Side-chain replacements in a minibinder for 4-carboxymuconolactone decarboxylase

The starting design is a 65-residue, three-helix minibinder that lays its first helix against 4-carboxymuconolactone decarboxylase from Betaproteobacteria. Every structure and outcome described here is computed, and none is measured.

Target: MTILNLPRTARGRRRRDWGKSSSAKRRREDAGRVASVPNRNPLRPLHSEQESSMSEADREQGKARRTQVMGDAFVERAMSDLDGFSRPLQDWLNEHAWGSTWRRGGIDLKTRSLCTCAMLAALGRGHELKGHIRGALNNGASLIEIREVLLHSALYAGAPAAVEAFRHAREVIDALALDAPDDGA

Starting design: MSIDQILVLLYDYVIMAGDYDPETFQQAVAYLWEKAKNEDIKTEEEAKAFVEEAFEEFKALRAAQ

Computed backbone of the complex, before any changes:
């Protein structure tokens, strides 16, 4: 593997700030903390300004968590080329999936990703499973931990689901050029 | 940070750049490891910058060969 090592750096004009758009500069203190305003004229609807701000904040925070777990490429692909048919689902996922349980701290992101992998393996959702295996790795799960979660799922979801889950895991291993575990198991 | 986390970051960058090819990616991984021997990467932000720089350097070297 002899590749010439050119230490050049240019501030890559292609350098992507992976957090720039996900750290929206909205004033957070307007979201979630502002109770209904008293003294509103009931004939002039401010009916959703505060709720819209809270929903938008949940959506932005959910998108940021989604990016933290799944990575920039996953979110960019999910949010690309949206139209009136597809955008509501992505907004819903950012707000209600990624902005709800994925924001809770009762288990860490690694544990939550491993649980998600087990559920997707049991449900036979191979495409989603591959994305969440990458997310689990990104959150610090080892290939050994992922292997054990998928293997354990066979006991409760059946061997065929686990065989397919292992095939999808192999695709991720190959795509990322990961080394197979060598733990003597 | 683990090796696997850095590889996920490299994969994400290469996919977003539209440059993913399995053989090229494996060679880029080898290049990245040689470059990483001399780096002290502690944060995700540092790792993202490192993989971007390493992959772009790798591509430039291949184009010059």
């Amino acid at each position: 593997m002899t590749i010439l090592n050119l230490p050049r750096t240019a501030r890559g004009r292609r350098r992507r700030d992976w957090g720039k758009s996900s750290s929206a500069k909205r004033r957070r203190e307007d979201a979630g903390r502002v109770a209904s305003v008293p003294n509103r004229n009931p004939l002039r609807p401010l009916h959703s300004e505060q709720e819209s701000s809270m929903s938008e904040a949940d959506r932005e925070q959910g998108k940021a968590r989604r990016t933290q777990v799944m990575g920039d490429a996953f979110v960019e692909r999910a949010m690309s080329d949206l139209d009136g048919f597809s955008r509501p689902l992505q907004d819903w996922l950012n707000e209600h999936a990624w902005g709800s349980t994925w924001r809770r701290g009762g288990i860490d992101l690694k544990t939550r990703s491993l649980c998600t992998c087990a559920m997707l393996a049991a449900l036979g959702r191979g495409h989603e499973l591959k994305g969440h295996i990458r997310g689990a790795l990104n959150n610090g799960a080892s290939l050994i931990e992922i292997r054990e979660v998928l293997l354990h799922s066979a006991l409760y979801a059946g061997a065929p689901a686990a065989v397919e889950a292992f095939r999808h895991a192999r695709e991720v291993i190959d795509a990322l050029a990961l080394d197979a575990p060598d733990d003597g198991a | 940070m683990s090796i696997d986390q850095i590889l996920v970051l490299l994969y994400d960058y290469v996919i977003m750049a539209g440059d993913y090819d399995p053989e090229t990616f494996q060679q880029a991984v080898a290049y990245l490891w040689e470059k990483a021997k001399n780096e002290d990467i502690k944060t995700e932000e540092e790792a993202k910058a490192f993989v971007e720089e390493a992959f772009e350097e790798f591509k430039a070297l291949r184009a010059a060969q």

Along binder helix 1, D4 and L7 rest against target L178, Q5 hydrogen-bonds to the backbone of target N138, and V8 and Y11 share target L176. Binder D12, I15 and M16 gather around target A73. Binder Y20 and F25 meet the target stretch from A175 to A177, and in helix 3, K48 forms a salt bridge with target D72. Each step is compared with the reference, the best design so far, and its replacements are kept only if it becomes the new reference.

Step 1. What does Q5→N do in helix 1?

Result: It ranks far lower. Q5 bonds to the backbone of target N138 and lies against N138 and G140, whereas the variant cannot be placed reliably. Asparagine carries the same amide on a shorter arm, which may not reach.

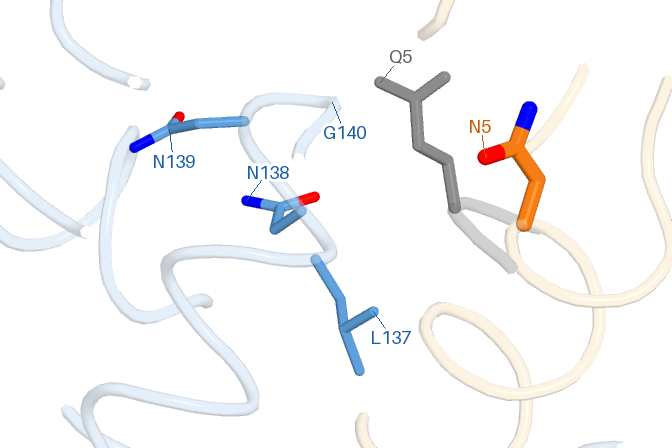
Q5→N laid onto the reference pose near target N138 and G140, with the old side chain gray, the new one orange and target residues blue. Only one of the repeated predictions is pictured each time, with dashes for its possible hydrogen bonds; a bond that most other predictions lack is treated as absent in the text.

Step 2. How does the charge reversal E44→K in helix 3 fare?

Result: It comes out ahead in the prediction and becomes the reference. E44 only grazes target N138, while K44 hydrogen-bonds to it and to the backbone of target Q68. The binder shifts, and its Q5 loses packing against N138 but keeps the backbone bond. Lysine probably suits this spot because it can donate hydrogen bonds to carbonyl oxygens, which glutamate cannot.

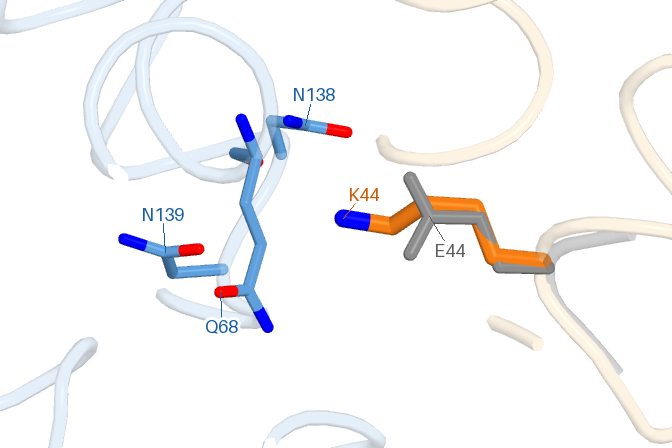
E44→K near target Q68 and N138, with the old binder laid onto the new pose.

Step 3. What happens when Q5→Y joins the loop replacements Y20→V and K42→I?

Result: The variant scores far below the reference, with no dependable pose. Q5 and Y20 bond to the target backbone at N138 and A175, while K42 has no lasting contact. Valine's side chain cannot hydrogen-bond and tyrosine may be too bulky at position 5, but the effects cannot be separated.

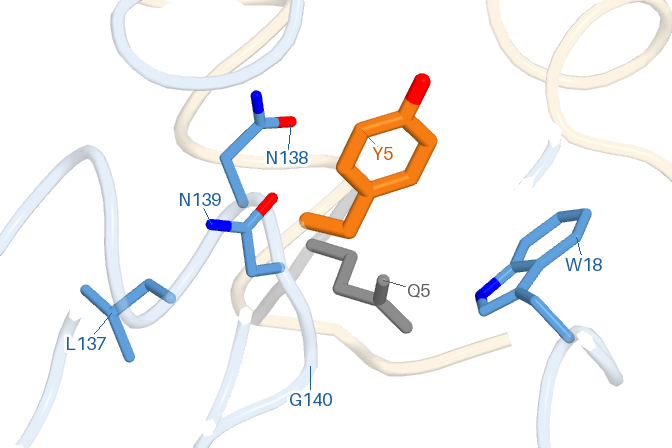
Q5→Y laid onto the reference pose near target W18, N138 and G140.

Step 4. What about Y20→R alone?

Result: It is expected to hurt greatly. Y20 bonds to the backbone of target A175, and with arginine the binder's placement becomes uncertain. Arginine also donates hydrogen bonds, so the rigid ring that positions tyrosine's hydroxyl may be what matters.

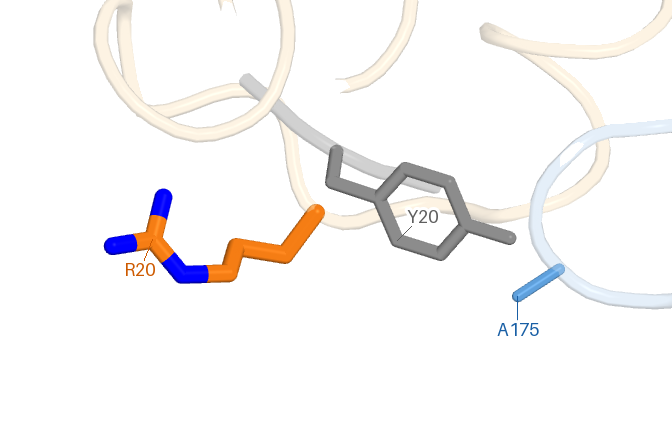
Y20→R laid onto the reference pose beside target A175.

Step 5. Does D4→V in helix 1 change the ranking?

Result: It ranks about level, so D4 stays. Valine keeps the contact with target L178 and adds L137, and binder Y20 gains packing against target A175. However, binder L7 loses target L178 and binder V8 loses target L176, so the gains and losses plausibly cancel.

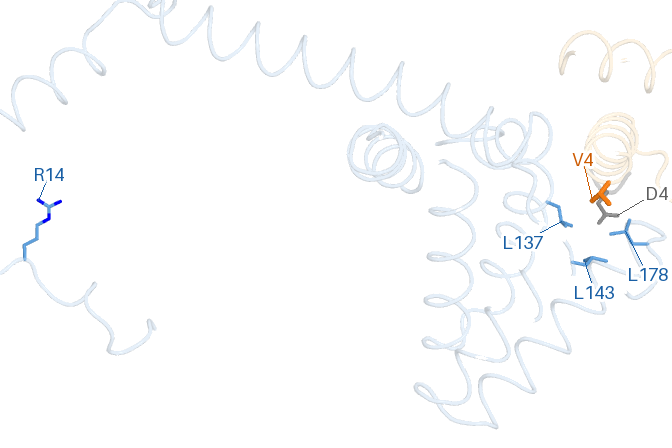
D4→V among target R14, L137, L143 and L178.

Step 6. How do I15→V in helix 1, Y20→W in the loop and A36→E in helix 2 fare together?

Result: They come out behind in the prediction. Valine still touches target A73, tryptophan keeps the backbone bond to target A175 and adds packing there, and position 36 has no steady contact either way. These contacts do not explain the drop.

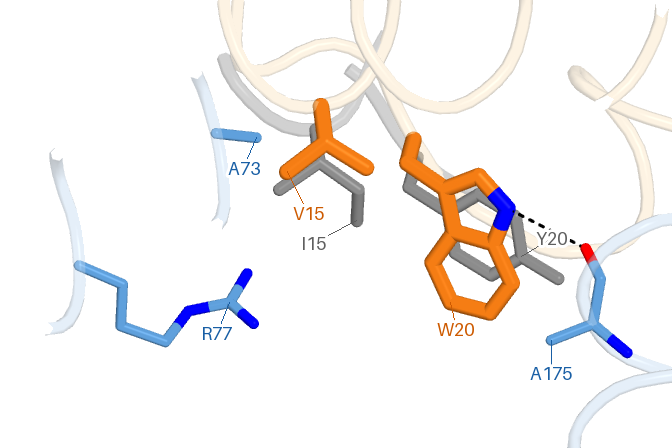
I15→V and Y20→W near target A73, R77 and A175.

Step 7. What follows from E23→L in helix 2?

Result: The variant is much less likely to bind, by the model, and has no trustworthy pose. E23 has no regular partner on the target, so the contacts offer no explanation.

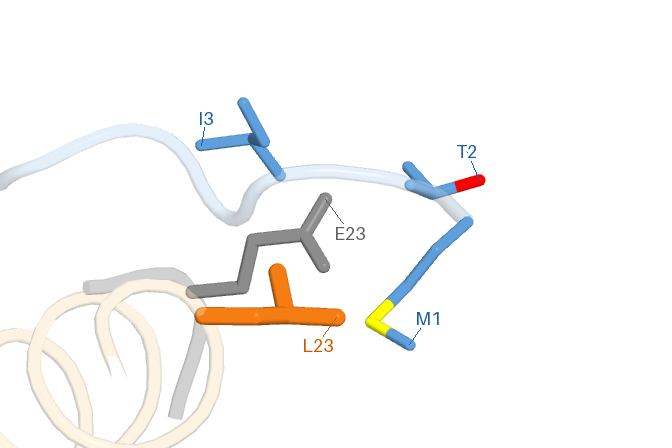
E23→L laid onto the reference pose, with target M1, T2 and I3.

Step 8. Where does the combination of Y11→Q, E23→Q and K44→N, one in each helix, rank?

Result: It ranks far lower, and no clear pose emerges. In the reference, Y11 lies against target R134 and L176, and K44 bonds to target Q68 and N138. Losing the broad ring or the long donor could matter, but no replacement is isolated.

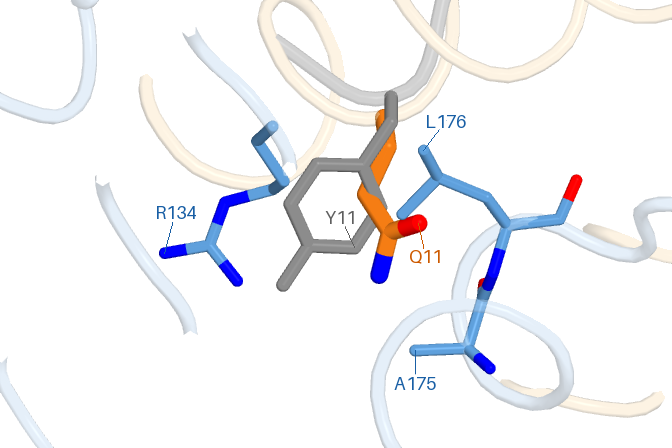
Y11→Q laid onto the reference pose near target R134, A175 and L176.

Step 9. What is the effect of D12→Q in helix 1?

Result: It scores far below the reference and cannot be placed with confidence. D12 nestles against target G71, D72 and A73 and bonds to the backbone of the latter two. Although it sits near the like charge of D72, its short carboxylate probably accepts backbone hydrogen bonds well enough to outweigh the repulsion.

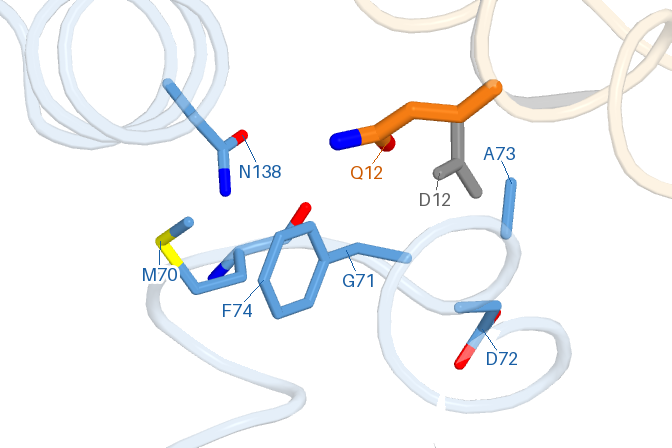
D12→Q laid onto the reference pose near target G71, D72 and A73.

Step 10. And D12→E, together with V29→L in helix 2 and K44→G?

Result: This set falls far behind in the prediction, leaving the pose unresolved. Glutamate keeps the charge of D12 but may be too long for its backbone bonds. Glycine removes the side chain that reaches target Q68 and N138, while V29 only brushes target A177. Any of the three could contribute.

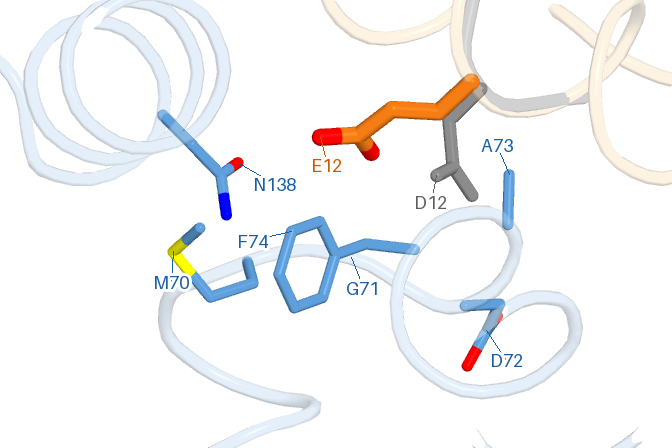
D12→E laid onto the reference pose beside target M70 through F74 and N138.

Step 11. How does I41→P, in the loop before helix 3, compare?

Result: It ranks lower. Neither residue holds a contact with the target, so the interface gives no reason, though proline might constrain the loop unfavorably.

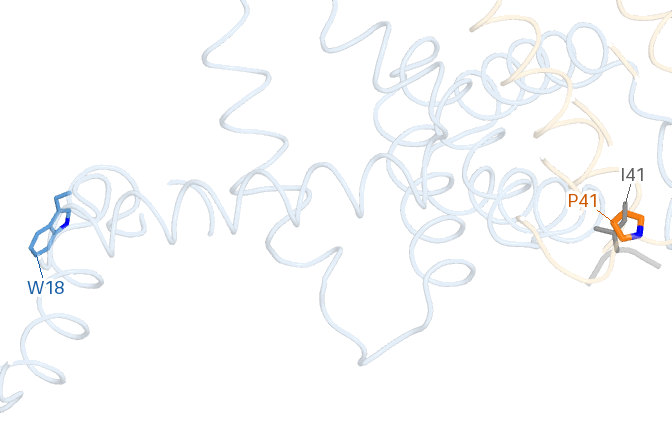
I41→P, with target W18.

Step 12. What comes of M1→L at the binder's amino terminus, plus E23→L and A36→G?

Result: Together they are expected to hurt greatly, and the pose is uncertain. None of the original residues steadily touches the target. E23→L already ranks far lower alone and may be enough to account for this.

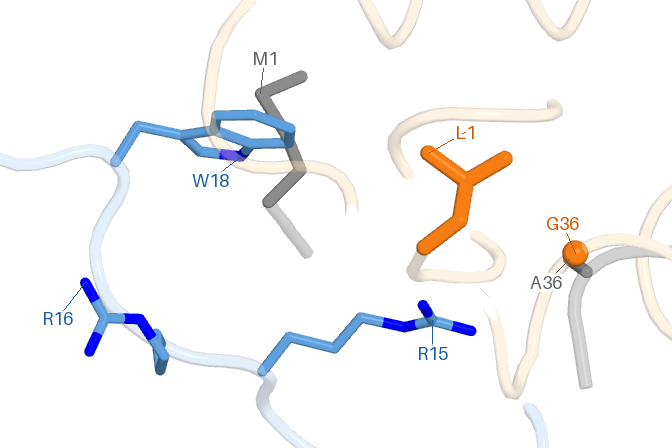
M1→L and A36→G laid onto the reference pose, with target R15, R16 and W18.

Step 13. What does M1→I do by itself?

Result: It scores far below the reference, with no reliable placement. Binder M1 has no persistent target contact, so the loss goes unexplained.

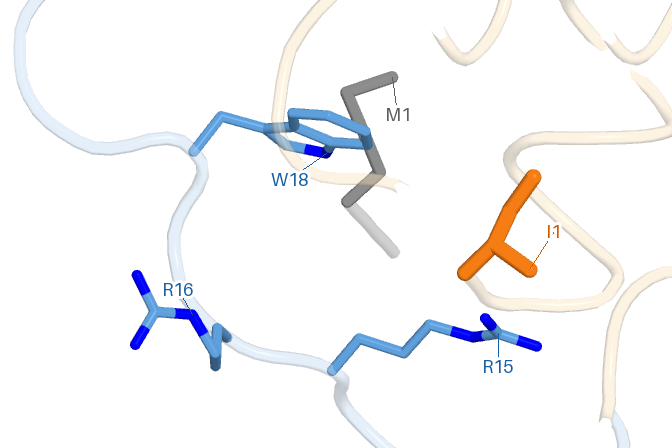
M1→I laid onto the reference pose, with target R15, R16 and W18.

Step 14. How does the aromatic replacement D12→Y fare?

Result: By the model, this variant is far less likely to bind. The carboxylate that bonds to the backbone of target D72 and A73 is gone, and no convincing pose remains. Glutamine, glutamate and tyrosine are all larger than aspartate, which suggests a site fitted to a short acceptor.

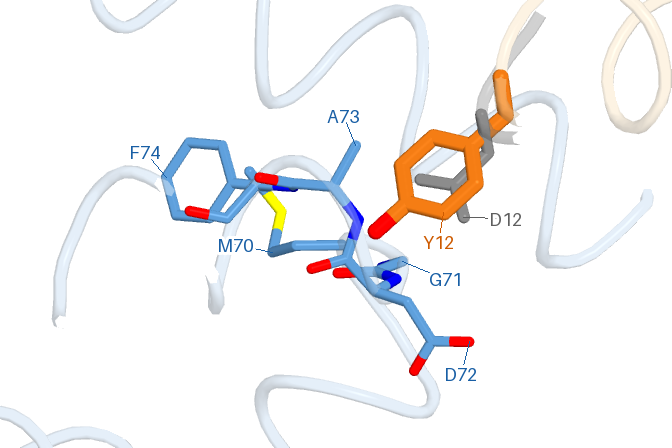
D12→Y laid onto the reference pose near target G71, D72 and A73.

Step 15. What happens with W33→R in helix 2?

Result: It ranks far higher and becomes the reference, with K44 retained. W33 has no steady partner, whereas R33 bonds to the backbone of target A177 and forms a salt bridge with target D179. The pose shifts, and binder K48 loses its salt bridge with target D72. A long, positive side chain gripping this acidic loop appears to more than repay that loss.

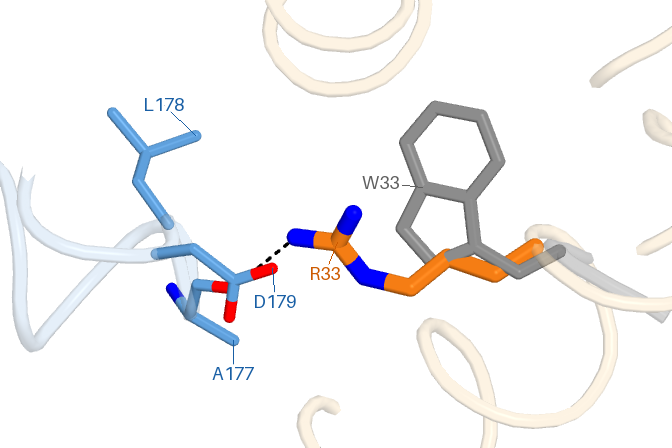
W33→R near target A177, L178 and D179, with the old binder laid onto the new pose.

Step 16. How do I15→S, the loop replacement D19→E and V29→A fare together?

Result: They score above the reference, and all are kept. The smaller S15 and A29 only skim target A73 and A177, where I15 and V29 are packed, and position 19 still has no steady contact. Elsewhere, binder F25 gains packing against target A175 and binder Q26 bonds to the backbone of target D174, while binder D12 loses packing against A73. Smaller side chains may let helix 2 settle closer, but no single replacement can take the credit.

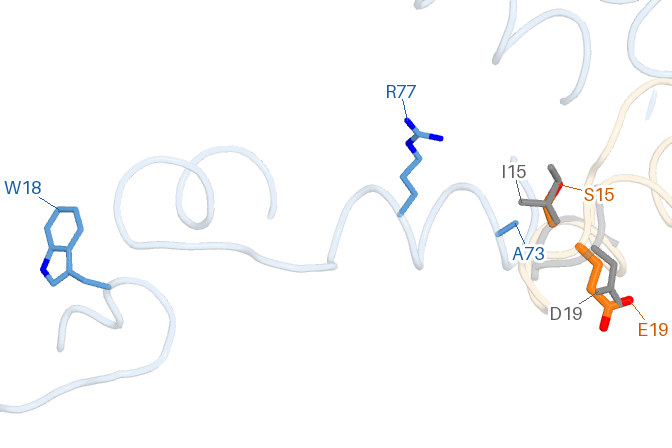
I15→S and D19→E, with target W18, A73 and R77.

The best design of the series carries I15→S, D19→E, V29→A, W33→R and E44→K. It ranks far higher than the start, and its interface is predicted with confidence.

Final design: MSIDQILVLLYDYVSMAGEYDPETFQQAAAYLREKAKNEDIKTKEEAKAFVEEAFEEFKALRAAQ

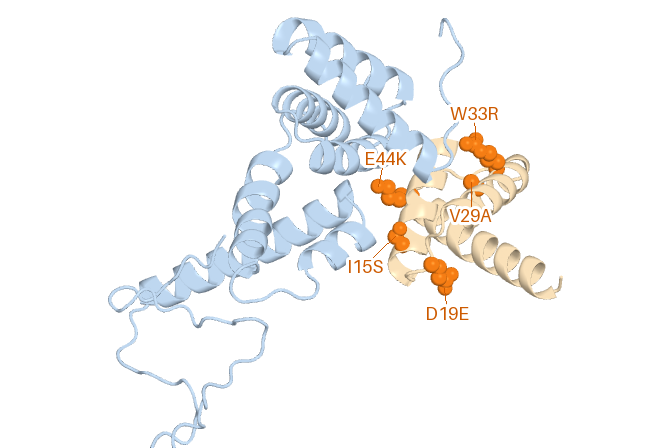
The whole final complex, with the target pale blue, the binder pale orange and side chains that differ from the start as orange spheres.

The predictions favor a binder that surrounds a nonpolar patch with hydrogen bonds to the target's backbone. Binder L7, V8, Y11 and F25 cover target L137 and A175 through L178. Around them, the favored side chains are a short aspartate at 12 for target D72 and A73, glutamine at 5 beside target G140, and tyrosine at 20 for target A175. Long, positive donors suit two sites: arginine at 33 for target A177 and D179, and lysine at 44 for target N138.

Binder position 4 accepts aspartate or valine, and small residues at 15 and 29 do well in combination with E19. The predictions disfavor shortening Q5, enlarging D12, and placing arginine at 20 or proline at 41. They also disfavor isoleucine at 1 and leucine at 23, so a position without steady target contact is not necessarily free to change.